The target is a coiled coil domain-containing protein from an unclassified Planctomycetota bacterium, and the sequence used may be just one domain of it. The site is helical, with one stretch running from K7 to D25 and another from D78 to V92. It mixes charged side chains with tyrosines and aliphatic residues.

Target sequence: MAQQKEKYQKDAESTLDYLRNKIEDLQAKAEQAGTDTKARYNEIIEGLRKKQGEAQEKLNDLKSKSADAWEDVKSGMDAALENLKNSYSDAVSHFKSFSHEHEDGR

The binder is a nanobody, numbered sequentially along its chain and not by an antibody scheme.

Starting nanobody: EVQLQASGGGLVQAGGSLRLSCAASRSFFSFFDVGWYRQAPGKQRELVASIEAGVITEYPDSVKGRFAISRDNAENTVYLQMNSLKPEDTAVYYCNTERSSREDFWGQGTQVTVSS

Here is the predicted structure of the unmutated complex.
């Protein structure tokens, strides 16, 4: 019970840290873009930061629960990380697409 | 503390196929960017496939068209499908979720031997 919660919590926290670092990498790429592309990138990153914050809130909830009660919030944490991951994947796809369109745009 | 487990290697004749698996005993492993690497005796470890953000894959020319990396989130596993194998593909194959210089994170590899 307690060992299962601690392992899940550690895994969730390190996964959120990993995704946070990936979002920072995207932000660095956005800073190098031209003005029009940068505005679109910043909008995408703002959305990612919001989902990152929601995942952090779920992680804080998880940390505050006892080993007996943590499963009540586990599904919310799973969902928040999955949502963030999927949004990150979509954002990367858009960043690749925007770069391609920019280079092709005359 | 968490070791990456590459498996599925073996001995195969040229032209054959193998599928390698990469897993770890942790939740959310398949959310990470993953790279497959190989190291032949006396050579440096080289990247042979990577999957980024679950959709973007990259391959060096030496394996392009023959190797395919894929991810199965339900199984929390990343795969490397190797087709049309050549003797020069003989190596120990590794998977890694980081591109950092942490050498102790490579774990055990899986031997692939391709005979002519």
């Amino acid at each position: 019970m307690a060992q299962q919660k601690e392992k899940y919590q550690k895994d969730a926290e390190s996964t959120l840290d990993y995704l946070r670092n990936k979002i920072e990498d995207l932000q660095a790429k956005a800073e190098q873009a031209g003005t029009d592309t940068k505005a679109r990138y910043n909008e995408i990153i703002e959305g990612l930061r919001k989902k990152q914050g929601e995942a952090q809130e779920k992680l804080n909830d998880l940390k505050s629960k006892s080993a007996d009660a943590w499963e009540d919030v586990k599904s919310g944490m799973d969902a928040a990380l999955e949502n963030l991951k999927n949004s990150y994947s979509d954002a990367v796809s858009h960043f690749k697409s925007f770069s391609h369109e920019h280079e092709d745009g005359r | 503390e968490v070791q990456l487990q590459a498996s599925g290697g073996g001995l195969v004749q040229a032209g054959g196929s193998l599928r390698l698996s990469c897993a770890a005993s942790r939740s959310f492993f398949s959310f990470f960017d993953v790279g497959w690497y190989r190291q032949a005796p006396g050579k440096q470890r080289e990247l042979v496939a990577s999957i980024e953000a679950g959709v973007i894959t990259e391959y060096p020319d030496s394996v392009k068209g023959r190797f395919a990396i894929s991810r199965d989130n339900a199984e929390n596993t990343v795969y490397l499908q190797m087709n049309s194998l050549k003797p020069e593909d003989t190596a120990v194959y590794y998977c890694n979720t980081e591109r950092s210089s942490r050498e102790d994170f490579w774990g055990q590899g899986t031997q692939v031997t391709v005979s002519s």

All structures here are models, and every statement about binding comes from computation, with nothing measured.

At the start, the nanobody's CDR1 makes most of the contacts, lying along the target from D11 to K22 and reaching across to L81 and K85. CDR2 sits near target Y88 and V92. Each candidate is built on the best design so far and compared with it.

Incorporating R26Y/F32T/D33W in CDR1 is predicted to reduce affinity sharply. In the starting design, R26 forms a salt bridge with target D11 and hydrogen bonds to S14 and T15, F32 rests on T15 and Y18, and D33 bonds to Y18 and pairs with K22. The candidate has no reliable pose. Losing both charges and an aromatic ring may be too much, but the effects cannot be separated.

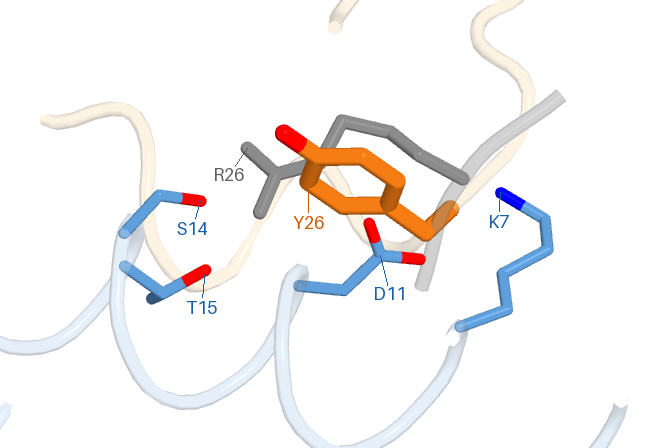
R26Y laid onto the earlier pose near target K7, D11, S14 and T15, with the old side chain gray, the new one orange and target residues blue. Here and below, any dashes link polar atoms that lie close in one sampled model; the text counts only contacts that most of the models share.

When F31S is modeled, the complex with the target is stabilized. The phenylalanine in CDR1 lay against target T15, L81, E82 and K85, whereas serine touches only K85. Lost contacts do not explain a gain, though the ring may have crowded the loop where it meets both helical stretches. F31S is carried forward.

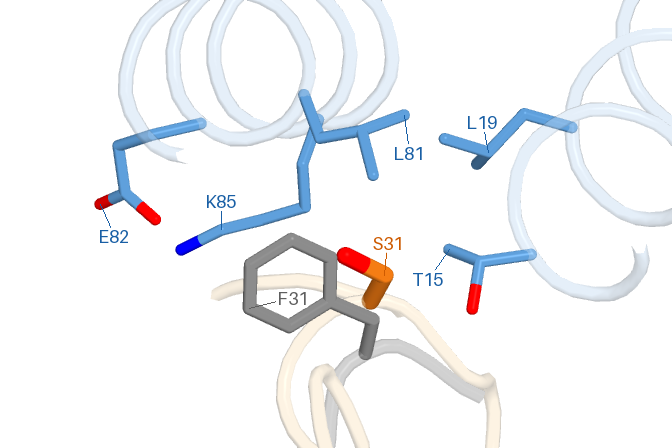
F31S beside target T15, L19, L81, E82 and K85.

The predicted interface after F28V/I56Y is much less stable. F28 in CDR1 nestles among target Y8, D11, A12, T15 and L81, and I56 in CDR2 leans on K96. No dependable pose emerges with the new pair. Valine probably cannot fill the space of the ring, although the bulkier tyrosine could also contribute.

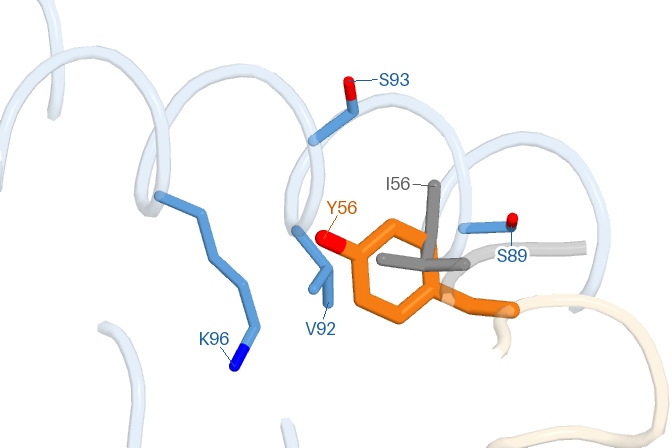
I56Y near target S89, V92, S93 and K96.

Introducing E52F/T57K/E98A is expected to lower binding greatly. E52 in CDR2 touches target V92 and forms a salt bridge with K96, E98 in CDR3 pairs with K22, and T57 has no lasting contact. The model cannot place this candidate with confidence. Removing acids that face lysines while adding another lysine plausibly spoils the charge match.

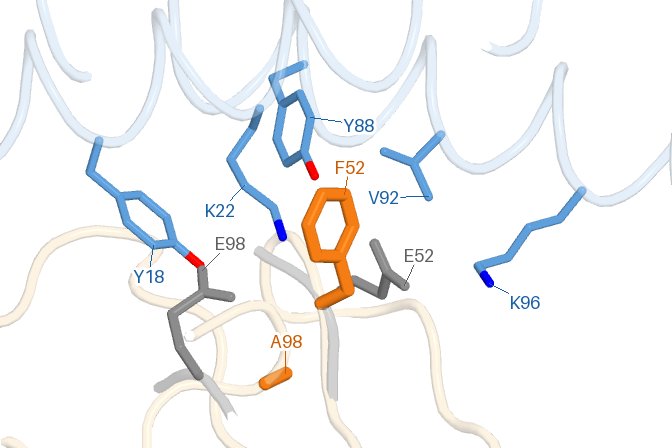
E52F and E98A laid onto the earlier pose near target Y18, K22, Y88, V92 and K96.

With F28P/T97V/E98L, predicted affinity drops steeply, and the pose is again uncertain. Proline removes the ring that sits between target Y8 and L81 and restricts the CDR1 backbone. In CDR3, leucine cannot reproduce the salt bridge from E98 to target K22, while T97 only grazed Y18. The changes at 28 and 98 are the likelier causes.

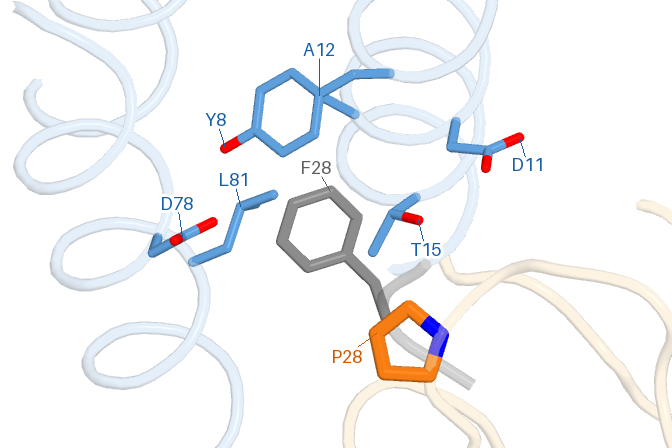
F28P laid onto the earlier pose among target Y8, D11, A12, T15, D78 and L81.

Modeling A53V/V55G in CDR2 gives a more stable complex. A53 made a backbone hydrogen bond to target S89, and V53 instead packs against K85 and Y88. Position 55 has no persistent contact before or after. Valine may be a better fit against the tyrosine ring and the lysine's hydrocarbon stem, but glycine could also help the loop turn. Both substitutions join F31S in the best design so far.

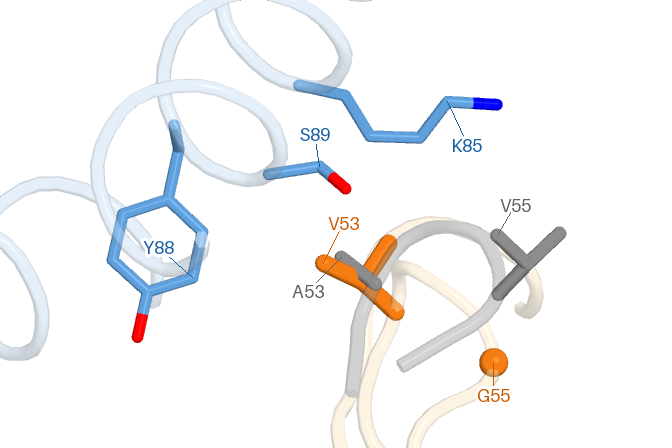
A53V and V55G near target K85, Y88 and S89.

After S27I/F28L, the modeled interface is far less stable. S27 lies against target D11 and hydrogen bonds to it through the backbone, right beside the patch that F28 covers. With no trustworthy pose, the cause is uncertain. Leucine may be a poor match for a space suited to a flat ring, or isoleucine may sit badly next to the acid.

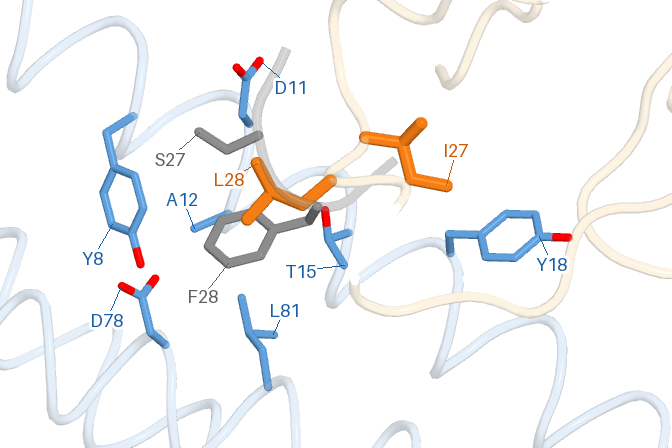
S27I and F28L near target Y8, D11, A12, T15 and L81.

Introducing R99G in CDR3 is predicted to leave binding about intact. The arginine packed on target N21 and formed a salt bridge with D25. Glycine does neither, but the neighboring E98 gains a backbone hydrogen bond to target Y18, which may offset the loss. The substitution is not adopted on its own.

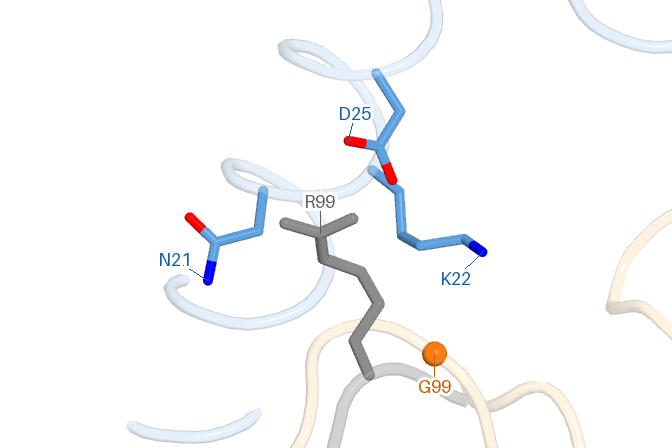
R99G near target N21, K22 and D25.

Incorporating R99G/S101G/D104Q, all in CDR3, is expected to boost affinity. G99 gives up the arginine's contacts and just brushes target Y18, while positions 101 and 104 have no stable contact in either form. Elsewhere, binder S31 now touches target L19, and D33 packs on Y18 and hydrogen bonds to it, though no longer through the backbone. V53 loses contact with target K85.

Since R99G alone was neutral, the gain seems to need at least one of the other substitutions, perhaps by letting the loop settle differently. All three are carried forward.

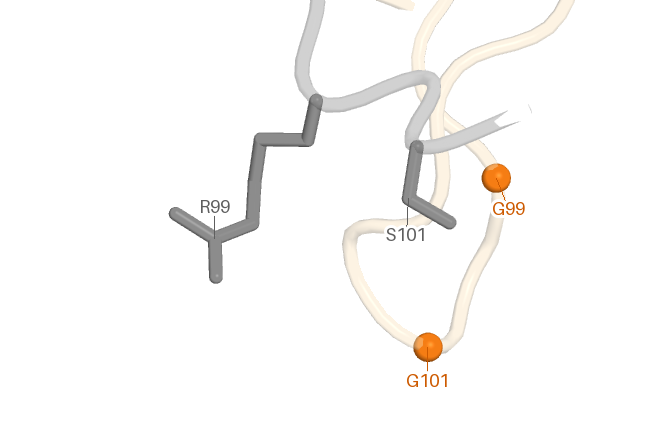
R99G and S101G with the old binder laid onto the new pose, where no target residue is close enough to be drawn.

When F28H/G99D/R102L is modeled, the complex is strongly destabilized. H28 still touches target T15 and L81 and adds a hydrogen bond to D78, but it loses Y8, D11 and A12. In CDR3, D99 only skims Y18, and L102 gives up the salt bridge that R102 made with D25. Binder E98 also loses its hydrogen bond to Y18. The new polar contact apparently cannot make up for these combined losses.

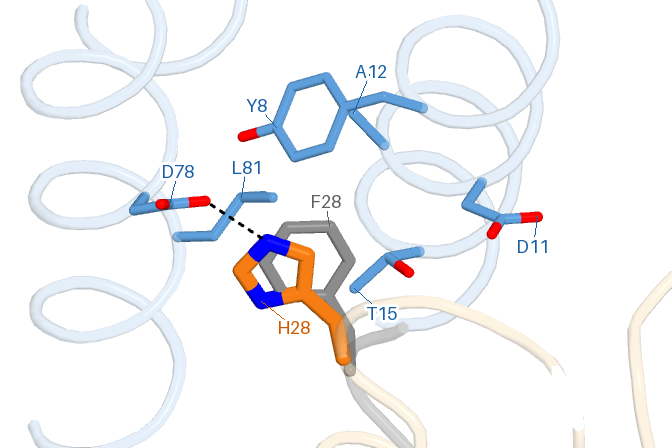
F28H among target Y8, D11, A12, T15, D78 and L81.

The interface after S30P/D33G/G99P is predicted to be much less stable, and no convincing pose is found. In CDR1, S30 had hydrogen bonded to target K85, and D33 had engaged both Y18 and K22. Neither replacement has a side chain that can make those polar contacts. The prolines may also force CDR1 and CDR3 into unsuitable shapes.

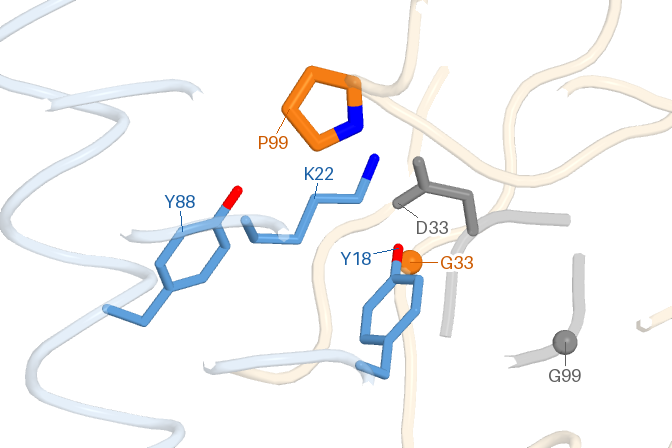
D33G and G99P near target Y18, K22 and Y88.

Introducing R26Q/S31I/S100L lowers predicted binding substantially. Q26 keeps the arginine's contacts with target D11, S14 and T15. I31 touches T15, L81 and K85 as well as L19, recalling the original phenylalanine, and binder S30 loses its bond to K85.

In CDR3, S100 lay against target S14, D17 and Y18 with a backbone hydrogen bond to N21, and leucine keeps none of this. That loss and renewed bulk at 31 are the likelier explanations, although neither is tested alone.

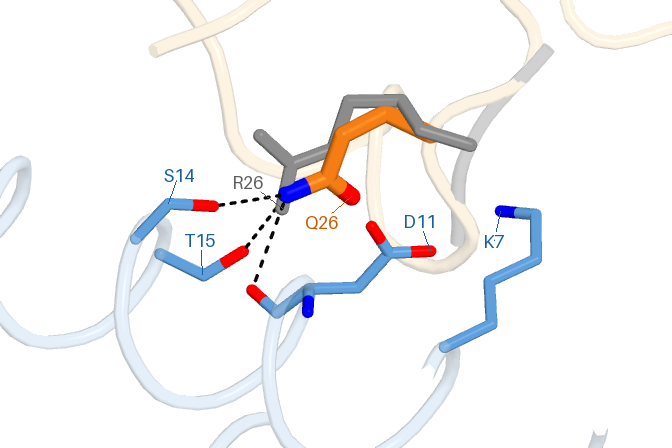
R26Q beside target K7, D11, S14 and T15.

Incorporating G54N in CDR2 is predicted to reduce affinity. Glycine only lightly touches target Y88, S89 and V92, whereas asparagine packs on S89 and V92. Its neighbors pay for this: binder I56 loses V92, and V53 trades K22 for K85. Binder D33 also stops packing on Y18. A side chain here seems to nudge the loop out of its preferred position.

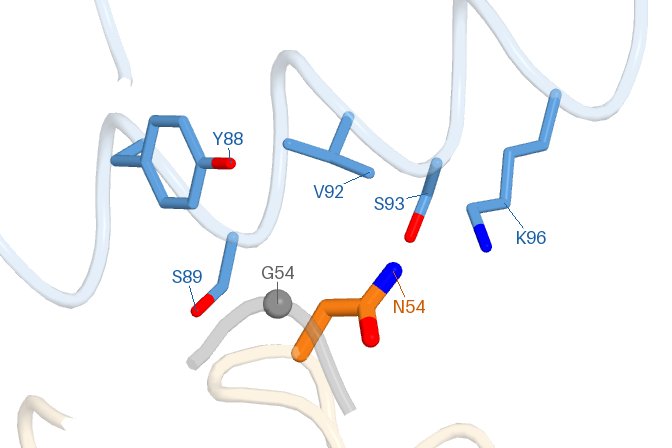
G54N near target Y88, S89, V92, S93 and K96.

In the model of S31D/F32R, the complex is severely destabilized and has no well-defined pose. S31 had touched target L19, and F32 had covered T15 and Y18. Putting charges against these uncharged surfaces probably costs both hydration and ring packing, though the share of each substitution is unknown.

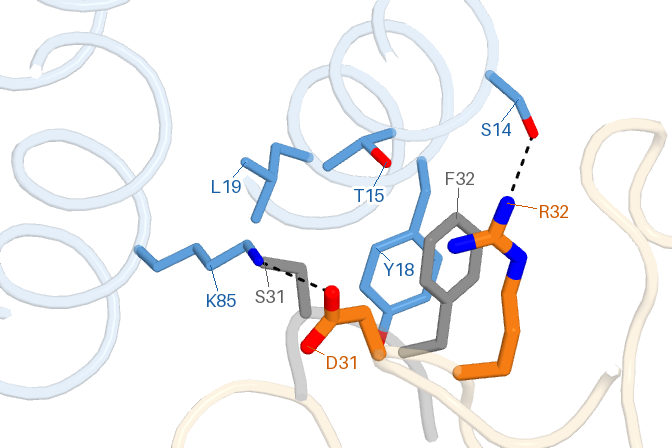
S31D and F32R near target S14, T15, Y18, L19 and K85.

The computed interface after G99V is far less stable. Valine packs on target Y18, which glycine hardly reached, but binder E98 loses both its hydrogen bond and its packing with that tyrosine, and S100 loses target D17. The branched side chain appears to displace its CDR3 neighbors. Size alone is an incomplete explanation, since arginine was tolerated here in the earlier loop, so branching or the altered loop may matter.

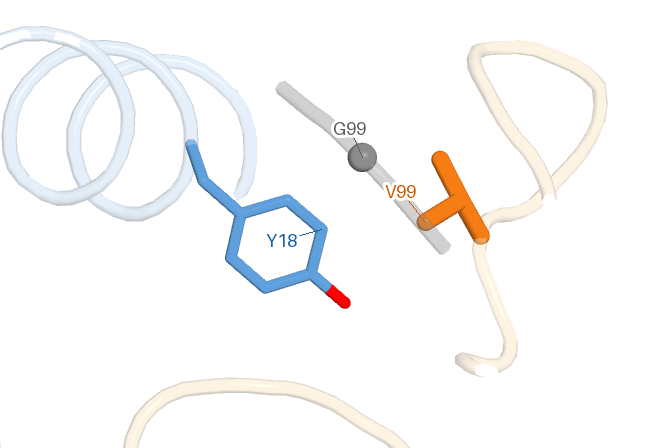
G99V beside target Y18, with the old binder laid onto the new pose.

Introducing R26G/F28S is expected to lower binding drastically. It strips CDR1 of the arginine that reaches target D11, S14 and T15, along with the ring seated against Y8, A12 and L81. No confident placement results, plausibly because little is left to hold this end of the loop.

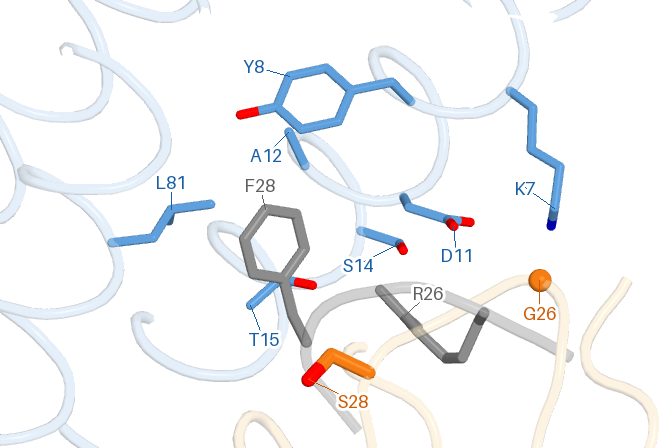
R26G and F28S laid onto the earlier pose near target Y8, D11, A12, S14, T15 and L81.

Incorporating F32Y leaves predicted affinity essentially unchanged. Tyrosine preserves the packing on target T15 and Y18 and adds hydrogen bonds to T15 and to the backbone of S14 and T15. Meanwhile, binder R26 loses its hold on D11 and S14. The hydroxyl seems to exchange one set of polar contacts for another, and the design keeps F32.

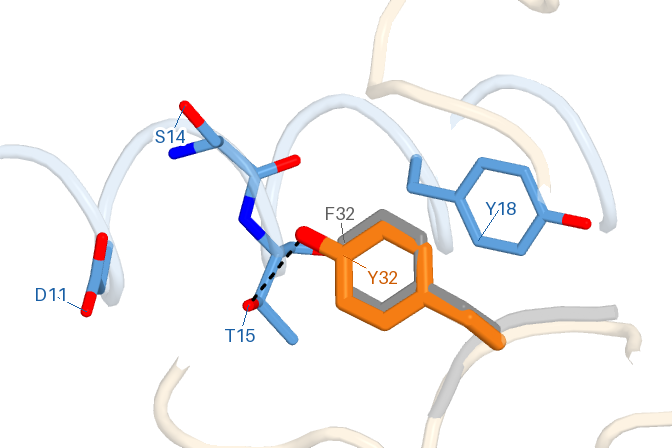
F32Y beside target D11, S14, T15 and Y18.

When V53D is modeled, the complex is greatly destabilized. In the best design so far, V53 packs on target K22 and Y88 and makes a backbone hydrogen bond to S89. Aspartate keeps only the Y88 contact and forms no salt bridge with the nearby lysines. Binder S31, D33 and I56 lose packing too. As both alanine and valine are accommodated, this spot probably prefers a small nonpolar group to a charge.

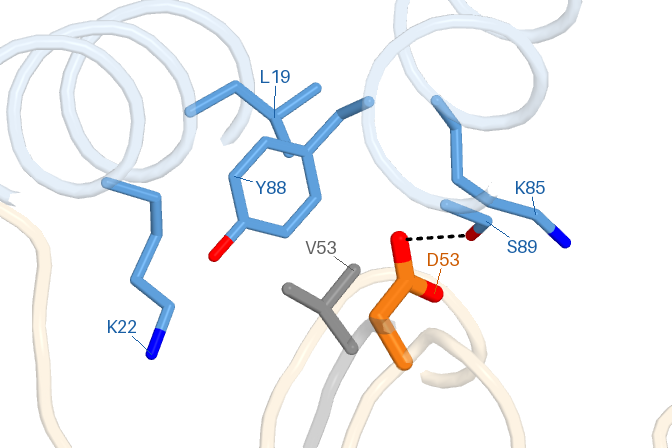
V53D near target L19, K22, K85, Y88 and S89.

The interface after S31N/D33I is predicted to be much less stable. N31 leaves target L19 and hydrogen bonds to T15 and K85. I33 still packs on Y18 and bonds to it through the backbone, but the salt bridge with K22 is gone. Further along, binder S25 loses its bond to K7 and R26 loses D11. The missing charge pair and a shifted CDR1 could each contribute.

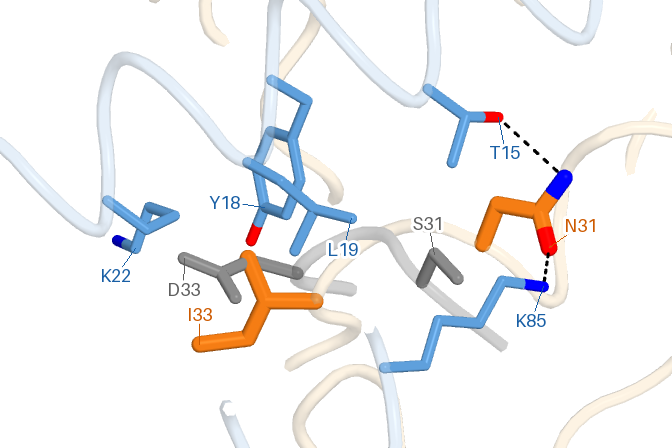
S31N and D33I near target T15, Y18, L19, K22 and K85.

The best design overall carries F31S/A53V/V55G/R99G/S101G/D104Q. It is predicted to bind far better than the starting nanobody, and its interface is modeled with confidence.

Final nanobody: EVQLQASGGGLVQAGGSLRLSCAASRSFFSSFDVGWYRQAPGKQRELVASIEVGGITEYPDSVKGRFAISRDNAENTVYLQMNSLKPEDTAVYYCNTEGSGREQFWGQGTQVTVSS

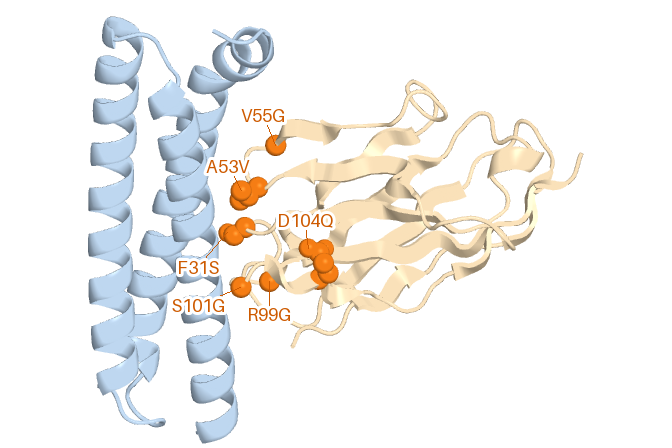
The whole final complex, with the target pale blue, the binder pale orange and side chains that differ from the start as orange spheres.

Against this target, the predictions favor a CDR1 with phenylalanine at 28, seated among target Y8, A12, T15 and L81, and an aromatic ring at 32, either phenylalanine or tyrosine, over T15 and Y18. They also favor D33 facing target Y18 and K22, a long hydrogen-bonding side chain at 26 for D11, S14 and T15, and S30 reaching K85. Every candidate that replaces F28 or D33 fares much worse, although each carries other substitutions too. Between these contacts, a small serine at 31 does better than phenylalanine.

In CDR2, the models prefer a compact nonpolar residue at 53 against target Y88, glycine at 54, and I56 resting on V92. In CDR3, they favor the loop with G99, G101 and Q104, in which E98 engages target Y18, S100 lies along S14, D17 and Y18, and R102 pairs with D25.

The changes to avoid, by these predictions, are aspartate at 53, asparagine at 54, valine at 99, and probably extra bulk at 31 or the loss of acids that face target lysines. An added contact at the substituted position often comes with a worse prediction when neighboring residues lose theirs, so check the whole loop after each substitution.